The target is 30S ribosomal protein S30 from Portibacter.

Target sequence: MKIIIESPFTIDEASDQQIREKLHSLEEFKMNITQVFLYFKIDDGEANKVANCEIEIHLPGPVIFASDANKDFMKSFHSAFTKAKRQFLKRKEVLKSN

Starting binder sequence: QSPEELYQEGKKIAEKYKKEYENMSEEERADLLAEIVDLQGETMMKIDNPEEQKYYDKRFFALLLDQ

All structures and binding effects described here are computed predictions, and none is an experimental finding.

In the first trial, does A34L make the predicted binder–target association less stable? A34, in the binder's second helix, only grazes target R86 and K90.

No, the modelled association becomes more stable. L34 rests against R86, and binder M44 and M45 gain contacts with target H78 and K75, although binder D31 loses its salt bridge to K90. Leucine probably reaches the nonpolar stem of the arginine better than alanine can. This variant becomes the current lead.

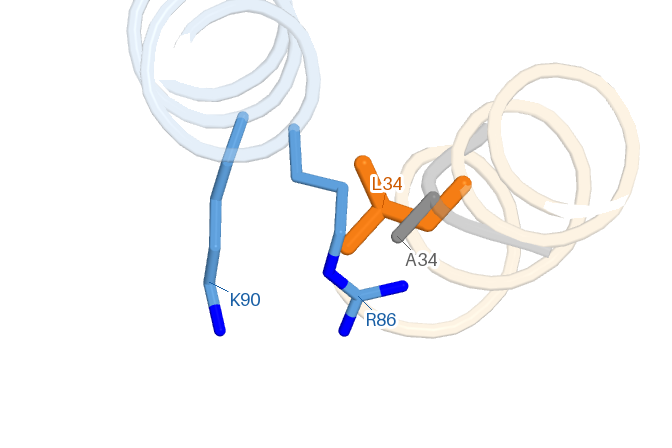
A34L beside target R86 and K90, with the old side chain in gray, the new one in orange and target residues in blue. Throughout, dashed lines are the polar contacts of just the one model drawn; some don't hold up in repeat predictions, and the text doesn't count them.

Claim: the A30K variant and the current lead are predicted to bind about equally. True or false? Binder A30, a turn earlier in that helix, lies against target E93.

False; the variant is predicted to bind far worse. K30 touches E93 but forms no salt bridge, while binder Y17 and Y21 lose their hold on target E93 and K96. The long side chain may crowd this end of the interface.

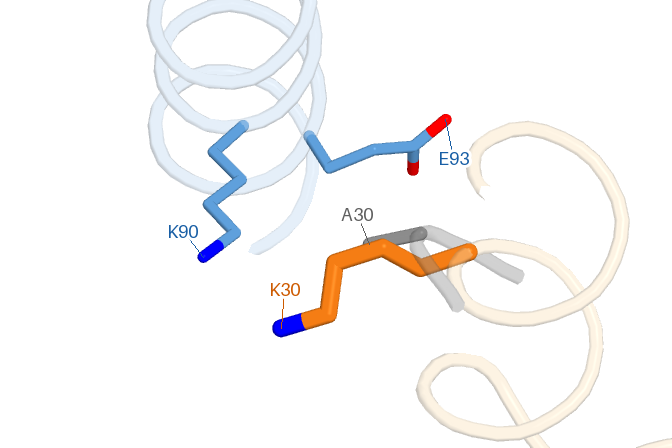
A30K with target K90 and E93.

Does R29N favour or disfavour predicted binding? Binder R29, early in the second helix, also leans on target E93.

It disfavours it in the model. N29 still touches E93, so the contacts do not explain the drop. Losing a positive charge near the glutamate may contribute, as may asparagine's weaker tendency to form a helix.

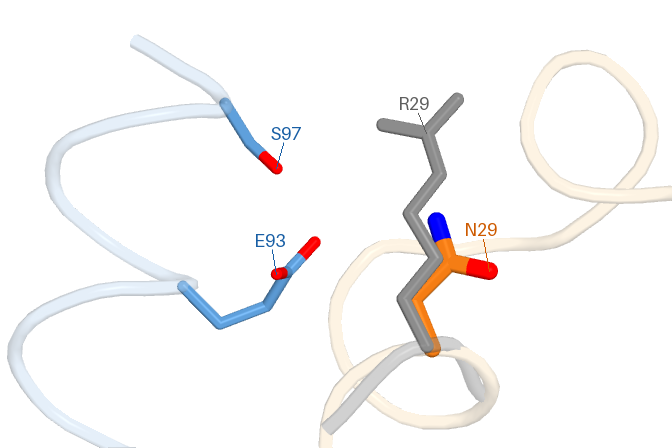
R29N with target E93 and S97.

In your opinion, does E26P push the predicted affinity up or down? Binder E26 sits at the start of the second helix, against target V94 and S97.

Up, by prediction. P26 keeps only the S97 contact, and farther along, binder M45 picks up target S79. Proline is often comfortable in the first turn of a helix and may steady it here. The current lead now carries A34L/E26P.

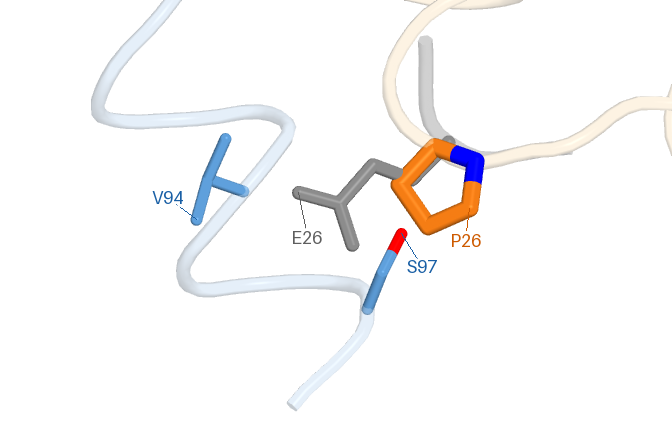
E26P with target V94 and S97.

Is Q40F something I'd regret ordering, going by predicted binding? Q40, in the binder's second helix, hydrogen-bonds to target K85.

Probably; modelled binding gets much worse. F40 merely brushes target K22 and K85, and binder M44 and M45 lose contacts with target H78, K75 and S79. The ring cannot replace the amide's hydrogen bond and seems a poor match for a site flanked by lysines.

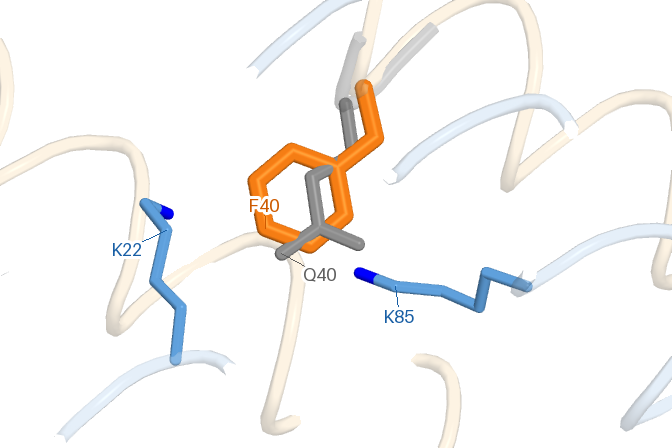
Q40F with target K22 and K85.

Does V37L make the modelled association less stable? Binder V37, midway along the second helix, nestles against target K85 and R86.

Yes, it is predicted to become much less stable. L37 touches the same residues, but binder Q40 loses its hydrogen bond to K85, and binder D38 and M44 lose packing on target R86 and H78. The space seems sized for valine, so a longer side chain may push its neighbours away.

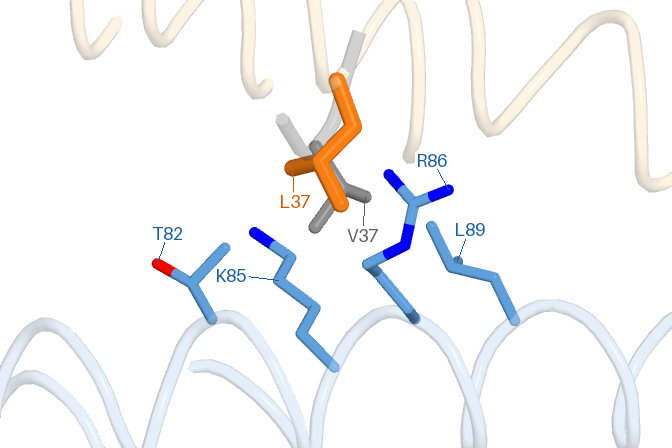
V37L with target T82, K85, R86 and L89.

Claim: the L64R variant matches the current lead in predicted binding. True or false? L64, late in the binder's third helix, sits on target F29 and L89.

False; its computed binding is far worse. The binder shifts, and R64 forms a salt bridge with target E28 in place of the old contacts. Binder Y17, Y21 and P26 lose contacts too. A new ion pair apparently cannot make up for leaving the hydrophobic patch.

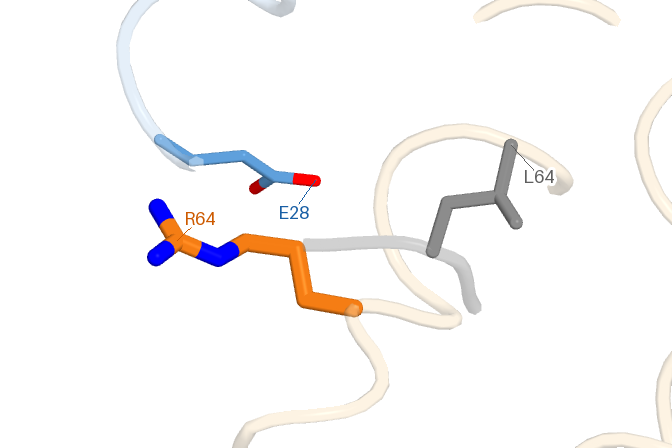
L64R with target E28, the old binder laid onto the new pose.

Does M45L favour or disfavour modelled binding? Binder M45, late in the second helix, lies against target K75 and S79 and makes a backbone hydrogen bond with K75.

Neither, it seems: predicted binding is about the same. L45 keeps only the packing against K75, which suggests that a nonpolar side chain of similar size is enough. The current lead retains methionine.

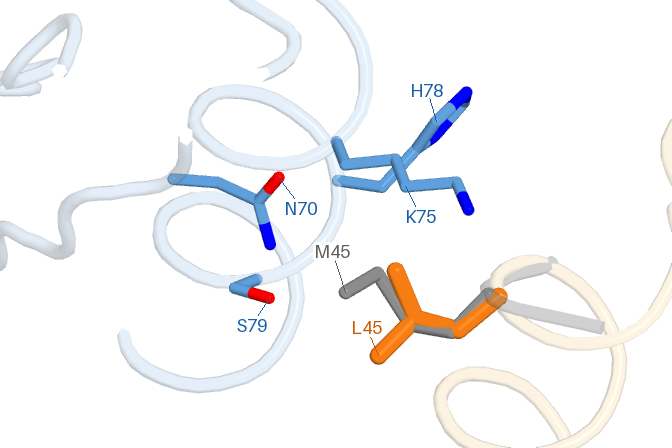
M45L with target N70, K75, H78 and S79.

What is your view on M45E, which replaces that same methionine on target K75 and S79: does predicted affinity go up or down?

Down, and sharply, in the model. E45 finds no lasting partner despite the nearby lysine, and binder V37, D38 and M44 also lose contacts. The site appears to value nonpolar packing above an opposite charge.

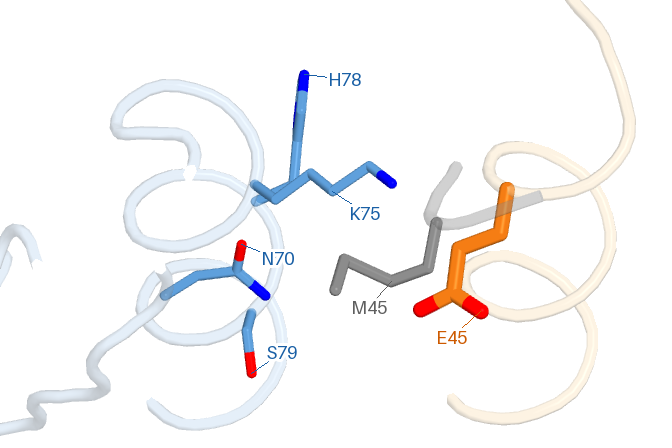
M45E with target N70, K75, H78 and S79.

Would the predictions make me regret ordering L64I? It swaps the binder leucine on target F29 and L89 for its isomer.

Probably; computed binding gets worse. I64 holds on to F29 but no longer reaches L89. Isoleucine is just as hydrophobic, but it branches closer to the backbone, which likely keeps it from spanning the patch.

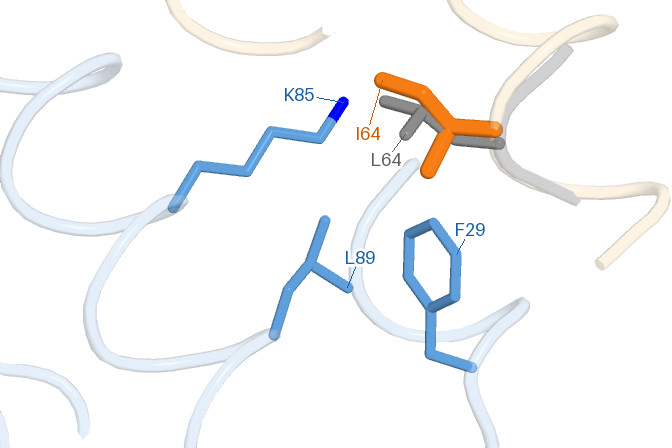
L64I with target F29, K85 and L89.

Does M45G make the predicted association less stable? It removes the binder side chain that rests on target K75 and S79.

Yes, the modelled association becomes far less stable, and no reliable bound arrangement emerges. Glycine offers nothing to pack with and may loosen the helix. Together with the leucine and glutamate results, this points to a need for nonpolar bulk here.

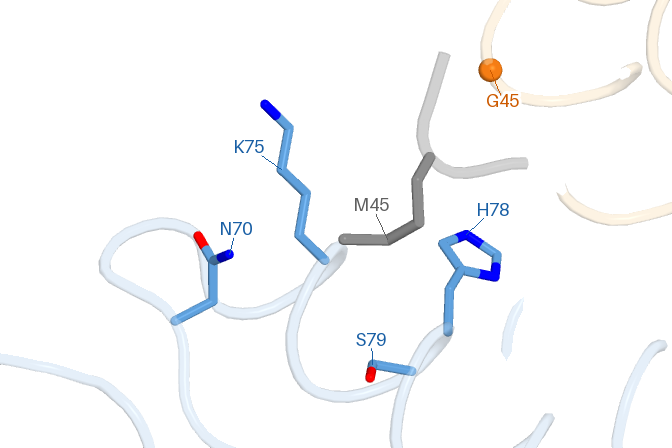
M45G with target N70, K75, H78 and S79.

Claim: the D57W variant and the current lead bind about equally in the model. True or false? D57, in the binder's third helix, touches target K22 and forms a salt bridge with it.

False; the variant is predicted to bind far worse. Its placement is too uncertain to read new contacts from. Tryptophan gives up the charge that pairs with K22, and its bulk may be hard to accommodate.

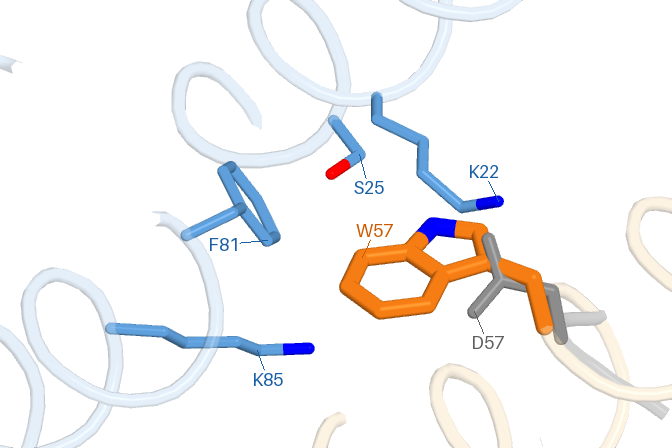
D57W with target K22, S25, F81 and K85.

Is predicted binding favoured or disfavoured by V37Q, which replaces the binder valine tucked against target K85 and R86?

It is strongly disfavoured in the model, which settles on no trustworthy complex. Glutamine is polar and, like leucine, longer than valine. Both results suggest a tight space suited to a compact nonpolar residue.

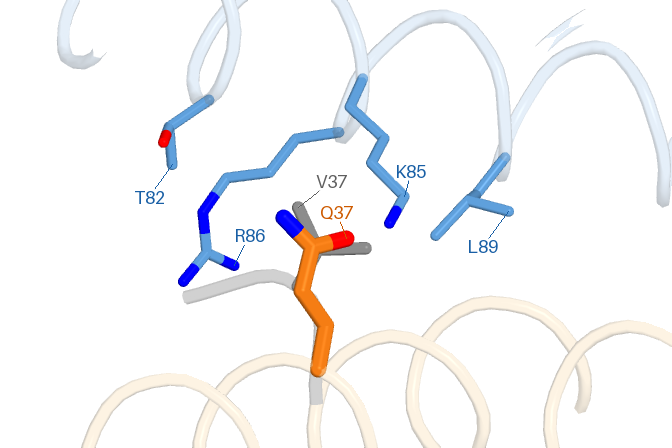
V37Q with target T82, K85, R86 and L89.

Which way do you expect L34Y to push the computed affinity? In the current lead, binder L34 contacts target R86 and K90.

Down, by a large predicted margin. The binder cannot be placed with confidence, so any reason is tentative. Leucine improved on alanine here, but tyrosine's rigid ring and hydroxyl may be more than the site can take.

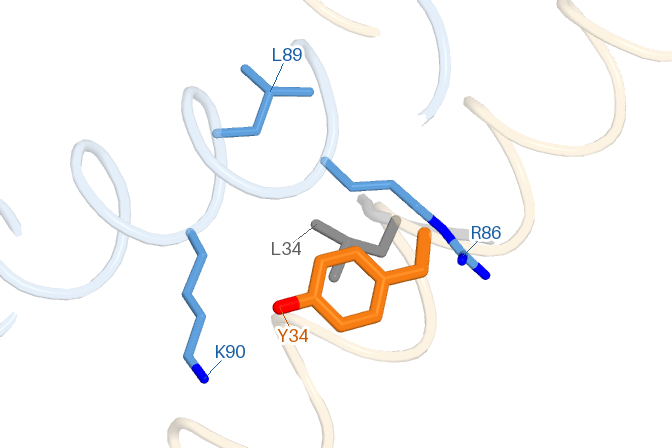
L34Y with target R86, L89 and K90.

Is L33Q an order I'd regret, as far as modelled binding goes? L33, in the binder's second helix, makes only faint contact with target E93.

Probably; predicted binding gets worse. Q33 gains a hydrogen bond to E93, and binder Q53 gains one to target H78, but binder M45 and Q67 lose contacts with target S79 and K96. Leucine may supply nonpolar support that an added hydrogen bond does not repay.

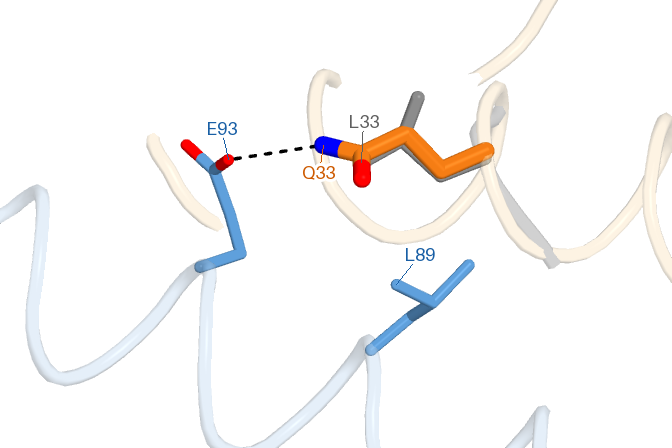
L33Q with target L89 and E93.

Does D57S make the computed association less stable? It replaces the binder aspartate that pairs with target K22.

Yes, much less stable, according to the prediction. S57 still hydrogen-bonds to K22, but the salt bridge is gone. Since both a small and a large neutral residue fare badly here, the negative charge is probably what matters.

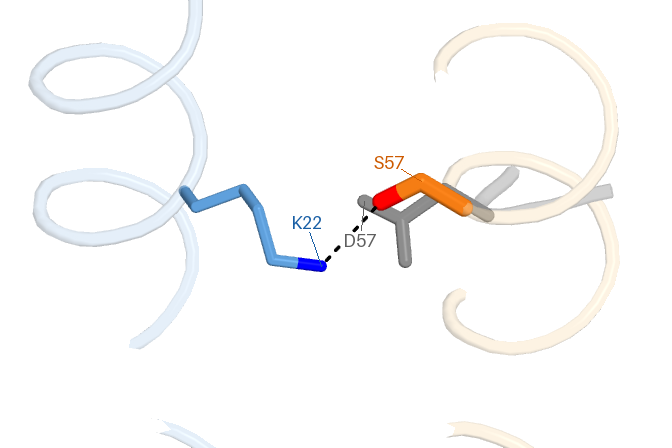
D57S with target K22.

Claim: the L64F variant is predicted to bind about as well as the current lead. True or false? The binder leucine being replaced spans target F29 and L89.

False; the variant is predicted to bind better. F64 keeps both contacts and also reaches target K85. Elsewhere, binder V37 gains target T82 and binder Q53 hydrogen-bonds to target H78, while binder M45 loses S79. The broad ring probably covers the hydrophobic patch more fully than leucine or isoleucine, without arginine's charge. This variant becomes the current lead.

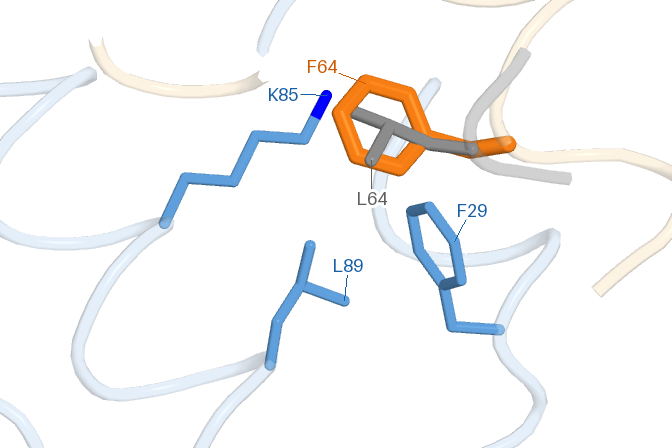
L64F with target F29, K85 and L89.

The best design overall carries E26P/A34L/L64F. It is predicted to bind far better than the starting design, with a confidently modelled interface.

Final binder sequence: QSPEELYQEGKKIAEKYKKEYENMSPEERADLLLEIVDLQGETMMKIDNPEEQKYYDKRFFALFLDQ

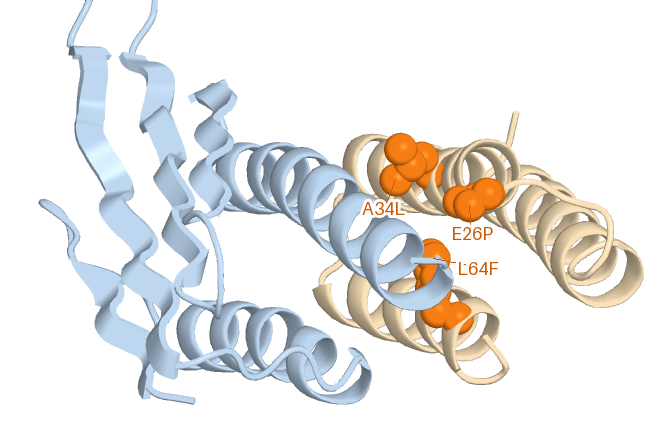
The whole final complex, with the target in pale blue, the binder in pale orange and the side chains that differ from the start as orange spheres.

What, then, does this target want from a binder?

The predictions favour closely fitted nonpolar side chains against its helices, even where the target residues are lysines and arginines. On the binder's second helix, that means leucine at 34 against R86, compact valine at 37 against T82, K85 and R86, and methionine or leucine at 45 against K75. Near target E93, they favour keeping binder R29, A30 and L33, with proline at 26 starting the helix. On the third helix, phenylalanine does best of the residues tried at 64, covering target F29 and L89 alongside binder F61, which lies on F29 and is untested.

The predictions also favour keeping specific polar partners: binder Q40 for target K85, and a negative charge at binder position 57 for target K22. They argue against longer side chains at 30 and 37, aromatic rings at 34, 40 and 57, glycine at 45, and polar or charged replacements at 33, 37, 45 and 64. In these models, a new hydrogen bond or salt bridge does not compensate for giving up a well-fitted nonpolar residue.